Designing a minibinder against a Caenorhabditis nigoni BTB domain-containing protein

A phenylalanine on the last helix of the target sequence offered a broad aromatic face at the middle of the binding site. The target was a BTB domain-containing protein from Caenorhabditis nigoni, possibly just one domain of it, and the binder was a helical protein of 89 residues.

Target sequence: MLYGESAIDDSTVEGILHIGDMYATPMVVRKCEEFLLEKSKKSAKKLLEMVARYNLENLKQKCMSEIKTVADIQAVLPSNVEDLDHQILAELFKKSISLH

Starting binder: MSPEEREREIERRAEEIVRIAAEAAEEGDEEKEREFVRRIAEIGSQALFVRVAFMLLDQLEEHPEHAEEYKELYRELVRQFEKKMAAQQ

Backbone model:
């Protein structure tokens, strides 16, 4: 455990996750994902960005389960929609119609 | 093109596509349905896909008597989106 569980916070998690991903250290990646799932105050928009970049399946499922309205979908869209991961956007399209 | 001009162009193009969708859904116009499919197959930006998607959902809500027709057009939009993005990988 690089810094202990308490060393991972919203200001450090992205750097630690990047290092864990770069050096293929799954335990570090899992610890970052656990923090993001349980304690992070990052927006759903930011969390889905990290999901796409680091393939964080458990975080994806939680983020998608918390989307309950069209307004929630609009809130997770980035300012530049072209930056959004194709598969995430397809899931949002499908979620949008299921809410009707 | 400025960001504001790009947003206006996306809006204008989306309005054209959704006008065709309305003729297909509300009038049962098979020629317009084929035109709609052709237009969405030509979309090259995610921003335009998203704008058309939300406008179709608005039409579905405003015209519940045609909801199933609008849902079918929406599902076709999603199919074309997935097809095009898969082809780019």
């Amino acid at each position: 455990m690089l810094y202990g569980e308490s060393a991972i916070d919203d200001s450090t998690v992205e750097g630690i996750l990047h290092i864990g991903d770069m050096y293929a250290t799954p335990m570090v990646v899992r610890k970052c994902e656990e923090f993001l799932l349980e304690k992070s105050k990052k927006s759903a928009k930011k969390l889905l960005e990290m999901v796409a970049r680091y393939n964080l399946e458990n975080l994806k499922q939680k983020c998608m389960s918390e989307i309950k309205t069209v307004a929630d979908i609009q809130a997770v869209l980035p300012s530049n929609v072209e930056d959004l991961d194709h598969q995430i956007l397809a899931e949002l399209f499908k979620k949008s119609i299921s809410l009707h | 093109m400025s960001p504001e001009e790009r947003e206006r162009e996306i809006e204008r193009r989306a309005e054209e596509i959704v006008r065709i969708a309305a003729e297909a859904a509300e009038e049962g116009d098979e020629e317009k349905e084929r035109e709609f499919v052709r237009r969405i197959a030509e979309i090259g930006s995610q921003a335009l896909f998203v704008r058309v998607a939300f406008m179709l959902l608005d039409q579905l809500e405003e015209h519940p008597e045609h909801a199933e027709e609008y849902k079918e057009l929406y599902r076709e939009l999603v199919r074309q989106f997935e097809k095009k993005m898969a082809a780019q990988q």

That phenylalanine was target F93. Around it lay the target's nonpolar L77, L89, A90 and I97, with a loop containing V81 to L84 on one side and the terminal H100 on the other. The binder approached with helices 3 and 4. Every structure and binding effect described here was computed, and none was measured. Each mutant carried one edit to a binder residue and was compared with the reference, meaning the best design up to that point.

1. E61L, compared with the reference, was predicted to reduce affinity sharply. Binder E61, on helix 3, had rested against target H100 and formed a hydrogen bond with it. Leucine has no polar side-chain atoms to make that bond, which may have deprived this end of the interface of an anchor. The mutant could not be placed reliably on the target and was dropped.

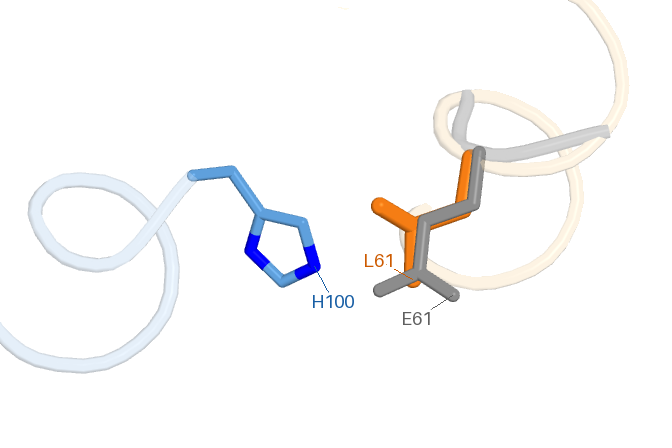
E61L overlaid on the earlier design's pose near target H100, with the old side chain gray, the new one orange and target residues blue. Throughout, dashed lines are the polar contacts of just the one model drawn; the discussion ignores those that don't recur across predictions.

2. E82I underperformed the reference in predicted binding. Binder E82, on helix 4 and distinct from the target's own E82, had lain against target A90 and formed a salt bridge with target K94. Isoleucine might cover an alanine but cannot pair with a lysine's charge, a plausible reason for the decline. No dependable bound arrangement emerged, and the glutamate stayed.

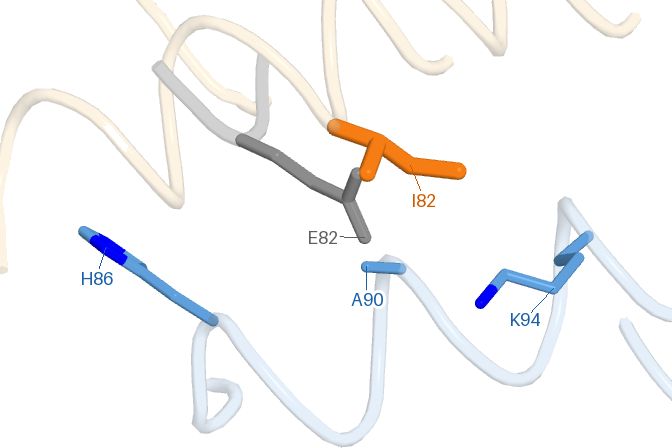
E82I shown with target H86, A90 and K94.

3. The expected effect of Q46Y on affinity was detrimental. Binder Q46, on helix 3, had hydrogen-bonded to the backbone of target V81 and L84 and touched L89, while its own backbone bonded to target E82. A glutamine amide can both donate and accept hydrogen bonds in a small space, and a rigid tyrosine ring probably could not reproduce that fit. The mutant's position on the target was uncertain, and Q46 was retained.

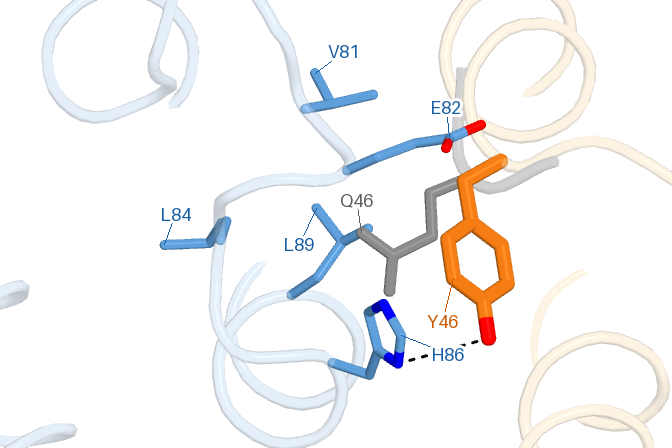
Q46Y shown with target V81, E82, L84, H86 and L89.

4. Our model estimated that V78A greatly diminished binding. Binder V78, on helix 4, had sat against target F93 and K94. Alanine lacks valine's two branching methyl groups, so it probably left the aromatic ring and the lysine poorly covered. With no trustworthy complex to inspect, that gap remained an inference. The edit was discarded.

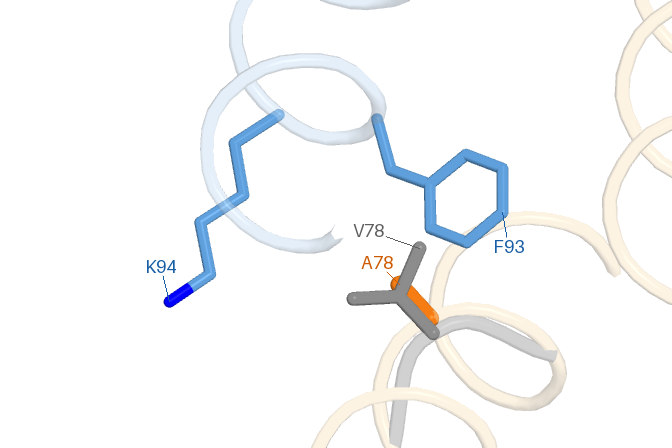
V78A overlaid on the earlier design's pose, with target F93 and K94.

5. F54I was predicted to lower affinity relative to the reference. Binder F54, on helix 3, had leaned on target Q74 and L77. Isoleucine is also hydrophobic, but it is shorter and has no flat face, so this patch seemed to need reach or shape as well as nonpolar character. The calculation found no convincing placement, and phenylalanine remained.

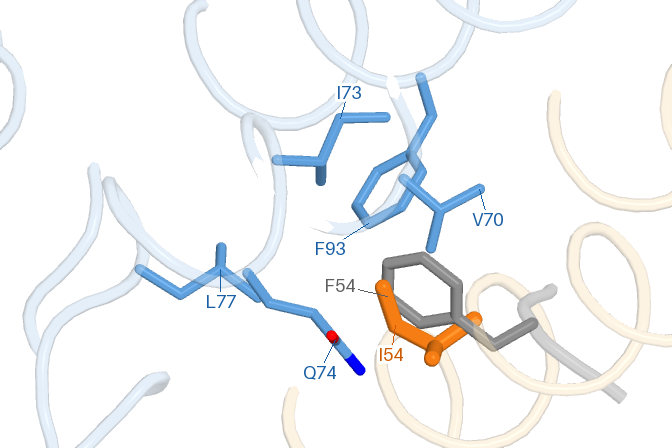
F54I shown with target V70, I73, Q74, L77 and F93.

6. E82D ranked below the reference in predicted binding. Aspartate kept the negative charge that binder E82 had presented to target K94, on a side chain one methylene shorter. It may have reached the lysine less easily and covered less of target A90, although the bound geometry was too uncertain to confirm this. Charge alone appeared insufficient, and the reference was unchanged.

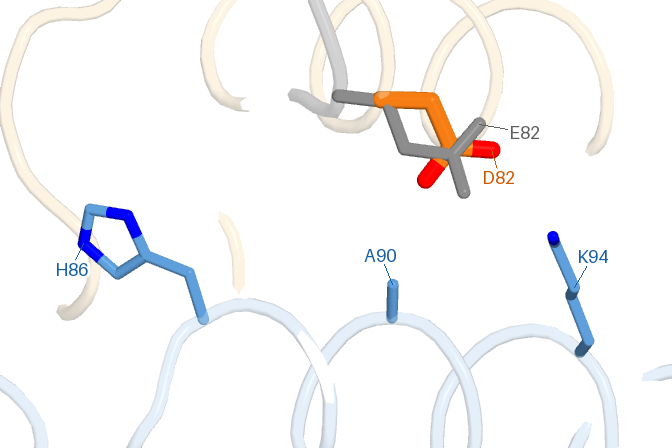
E82D shown with target H86, A90 and K94.

7. For L57N, the computed effect on affinity was beneficial. Binder L57, on helix 3, had simply rested against target H100, whereas asparagine hydrogen-bonded to that histidine and touched target V70. Elsewhere, binder Q46 gained contact with target H86, binder F54 reached target F93, and binder Y74 bonded to target S96. Binder E61 lost its bond to H100, and binder F81 lost contact with F93. A small amide probably suited the polar histidine better than leucine had, though the wider rearrangement may also have contributed. This mutant became the reference.

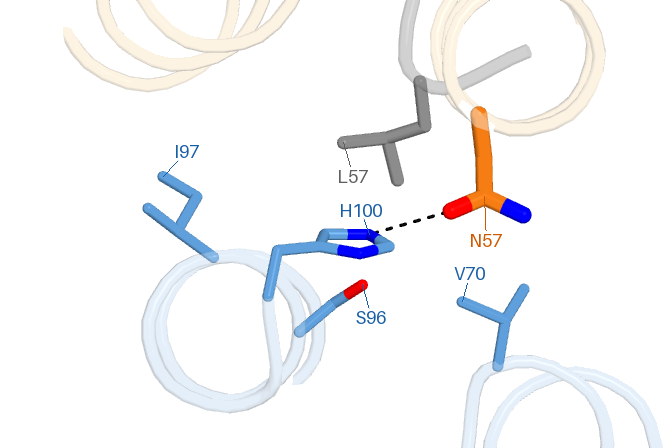
L57N shown with target V70, S96, I97 and H100.

8. The model estimated that V78I boosted binding. In the new reference, binder V78 touched target F93, K94 and I97. Isoleucine kept the first two contacts but not the third, and binder E82 stopped packing against K94, although its salt bridge persisted. These contacts did not explain the gain. Considered alongside V78A, the result suggested that a little more nonpolar bulk filled the space beside F93 better. V78I was carried forward with L57N.

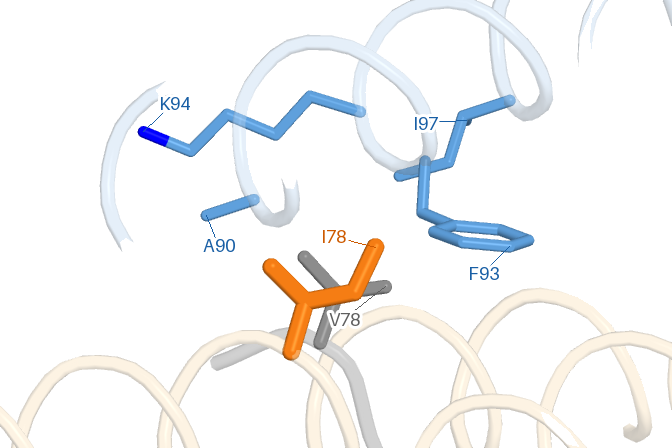
V78I shown with target A90, F93, K94 and I97.

9. V50K, set against the reference, was predicted to weaken affinity severely. Binder V50, on helix 3, had nestled among target V81, L89 and F93, all hydrophobic. Burying a lysine there would strip water from its charge with no acidic partner among those residues, which was the likely penalty. The mutant had no credible docked structure and was set aside.

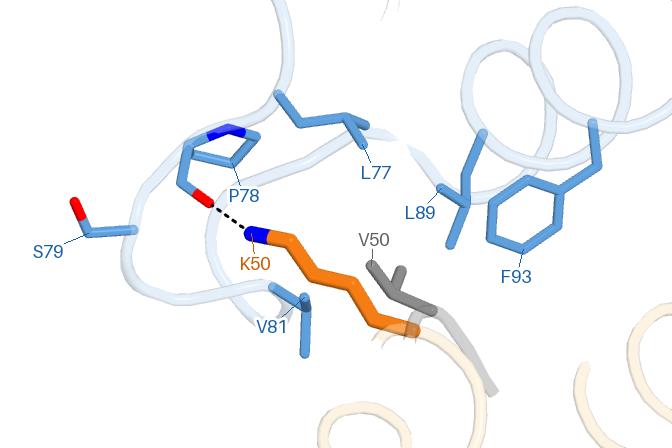
V50K shown with target L77, P78, S79, V81, L89 and F93.

10. I78R fell far behind the reference in predicted binding. Binder I78 had covered target F93 and K94. Arginine would bring a long, positively charged side chain to the aromatic ring and close to the positive lysine, so crowding and repulsion were both plausible. Neither could be checked, because the model did not settle on a binding mode. Isoleucine was kept.

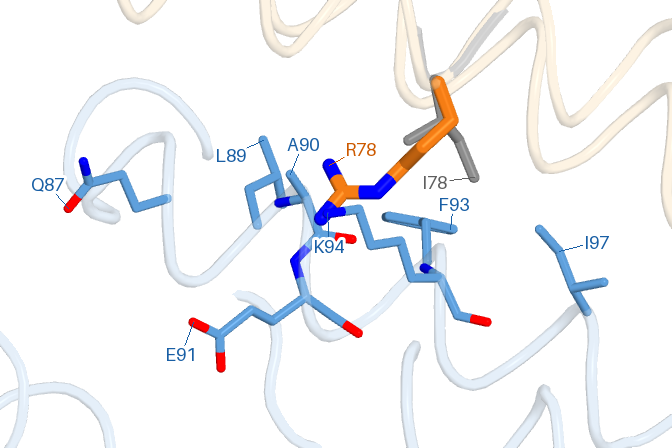
I78R overlaid on the earlier design's pose, with target Q87, L89, A90, E91, F93, K94 and I97.

11. The modelled effect of Q46N on affinity was unfavorable. Like glutamine, the binder's asparagine bonded to the backbone of target V81, touched target E82 and L89, and kept a main-chain bond to E82. It gained packing on V81 and exchanged packing on target H86 for a hydrogen bond, but lost the bond to the backbone of target L84. Together with Q46Y, this suggested that the loop needed an amide at glutamine's length. Q46 stayed.

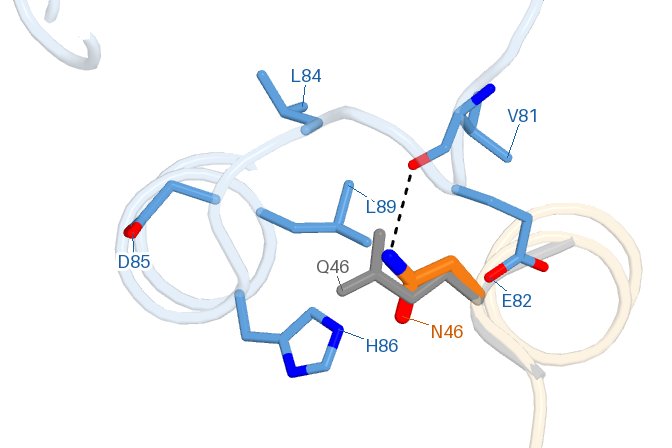
Q46N shown with target V81, E82, L84, D85, H86 and L89.

12. Our model estimated that E82L reduced binding by a large margin. Leucine removed the charge needed for binder E82's salt bridge with target K94, and whether it still covered target A90 could not be determined reliably. Isoleucine, aspartate and leucine had now all fared worse than glutamate, consistent with a need for both negative charge and reach. The edit was not kept.

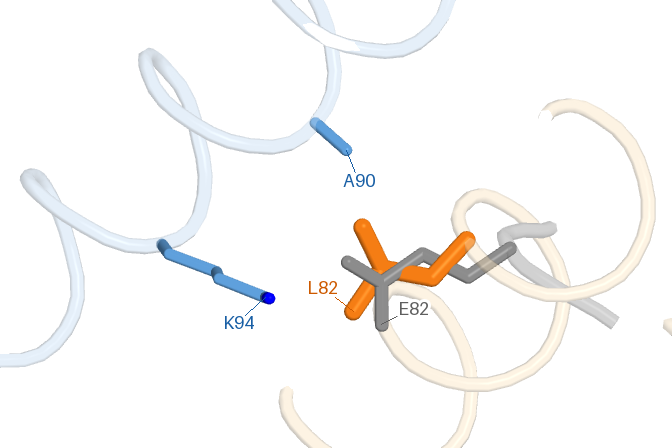
E82L overlaid on the earlier design's pose, with target A90 and K94.

13. Y74L was predicted to enhance affinity over the reference. Binder Y74, on helix 4, had touched target F93 and I97 and hydrogen-bonded to S96 and the backbone of F93. Leucine kept only the I97 contact. Meanwhile, binder K71 gained contact with I97, and target A90 gained binder I78 as a neighbor while losing binder F81. The contacts offered no clear explanation, though a smaller side chain may have let the helices settle together more comfortably. Y74L joined the reference.

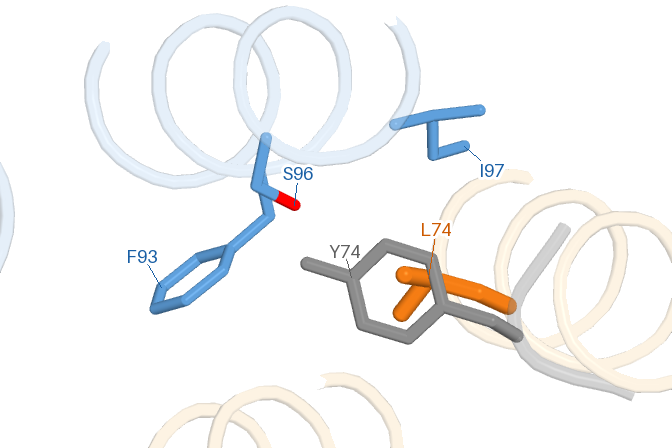
Y74L shown with target F93, S96 and I97.

14. L60I roughly matched the reference in predicted binding. Binder position 60, on helix 3, lay against target H100 with either side chain. The two are nonpolar isomers, and this contact at the edge of the site seemed indifferent to where the branch fell. Leucine was left in place.

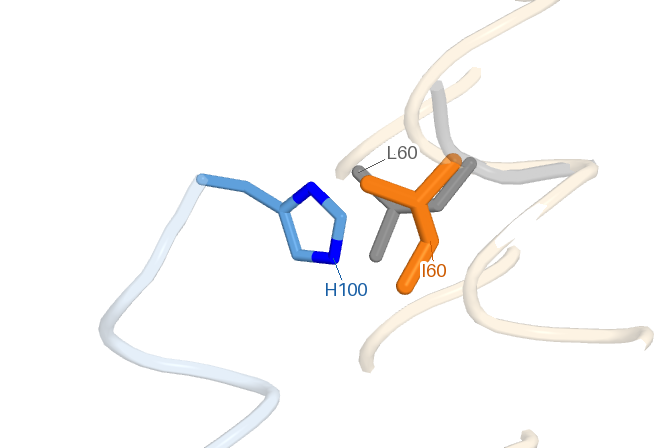
L60I shown with target H100.

15. No appreciable effect on affinity was expected from Q89R. Binder Q89, the last residue of the chain, had only grazed target H86. Arginine made fuller contact with H86 and formed a salt bridge with target D85. A charge pair on a mobile, water-exposed terminus may gain little more than it costs in lost hydration and freedom. The edit was not adopted.

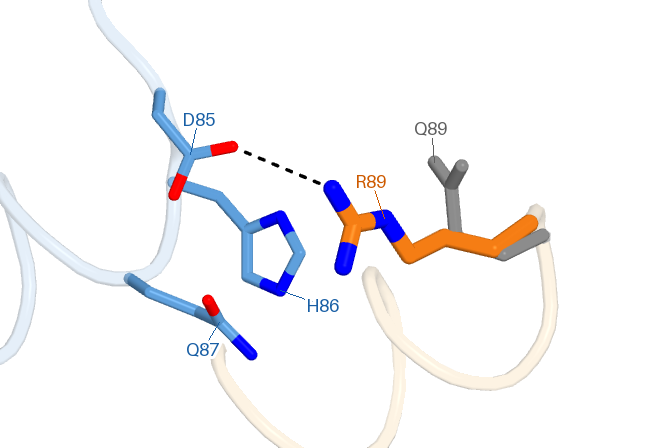
Q89R shown with target D85, H86 and Q87.

16. The model estimated that Q59K left binding essentially unchanged. At binder position 59, on helix 3, neither glutamine nor lysine made lasting contact with the target, so the added charge presumably had little to act on. Binder Q89 came to rest against target H86, with no evident benefit. The reference stood.

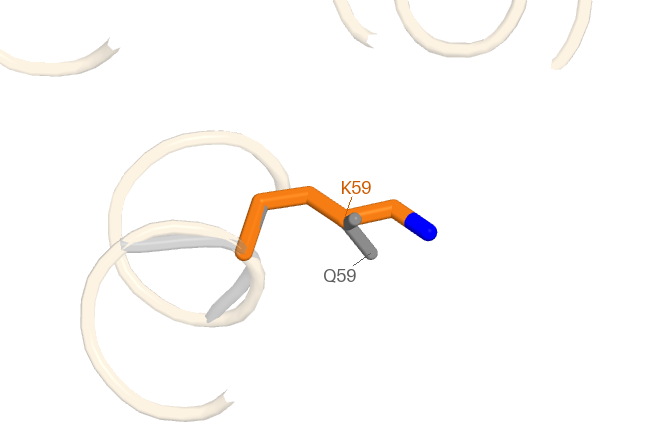
Q59K, with no target residue close enough to be drawn.

17. R75E, compared with the reference, was predicted to preserve affinity. Binder R75, on helix 4, had touched target I97, and glutamate did the same. Because reversing the charge mattered so little, the contact probably depended on the hydrocarbon stretch that both side chains share. Arginine was retained.

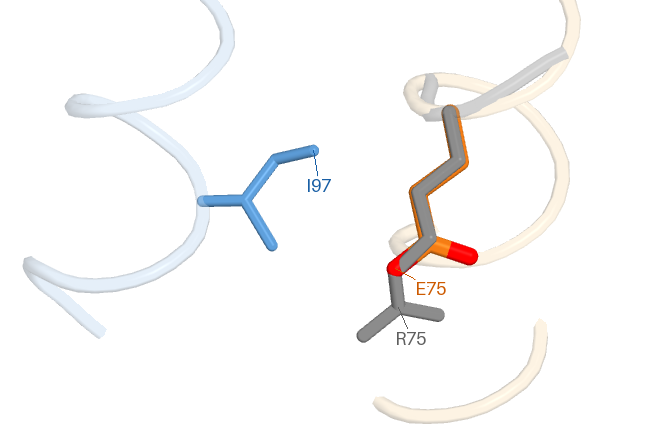
R75E shown with target I97.

The best design overall was the mutant from step 13, which combined L57N, V78I and Y74L. Its predicted binding was far better than that of the starting binder, and its interface was modelled with confidence.

Final binder: MSPEEREREIERRAEEIVRIAAEAAEEGDEEKEREFVRRIAEIGSQALFVRVAFMLNDQLEEHPEHAEEYKELLRELIRQFEKKMAAQQ

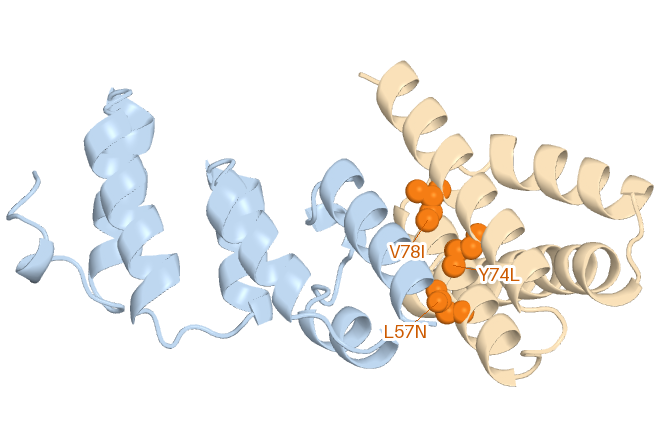
The whole final complex, with the target pale blue, the binder pale orange and the side chains that differ from the start as orange spheres.

For this target, the predictions favored a nonpolar center around F93, covered by binder F49, V50, A53, F54 and I78, although F49 and A53 were never varied. Position 50 did better with valine than with lysine, and position 54 with an aromatic ring than with isoleucine. Position 78 preferred a branched hydrophobic residue, with isoleucine ahead of valine. Beside target I97, leucine at binder position 74 was favored over tyrosine despite making no hydrogen bonds.

Around that center, the predictions favored polar groups of the right length: binder Q46 for the backbone of the target loop, binder E82 for target K94, and binder N57 for target S96 and H100. Binder E61 was preferred to leucine in the starting design, though it was not retested after losing its bond to H100. Binder positions 59, 60, 75 and 89 tolerated the edits tried without gaining from them. By these predictions, a designer should avoid positive charge at 50 or 78, a very small residue at 78, and shorter or mainly hydrophobic replacements at 46 and 82.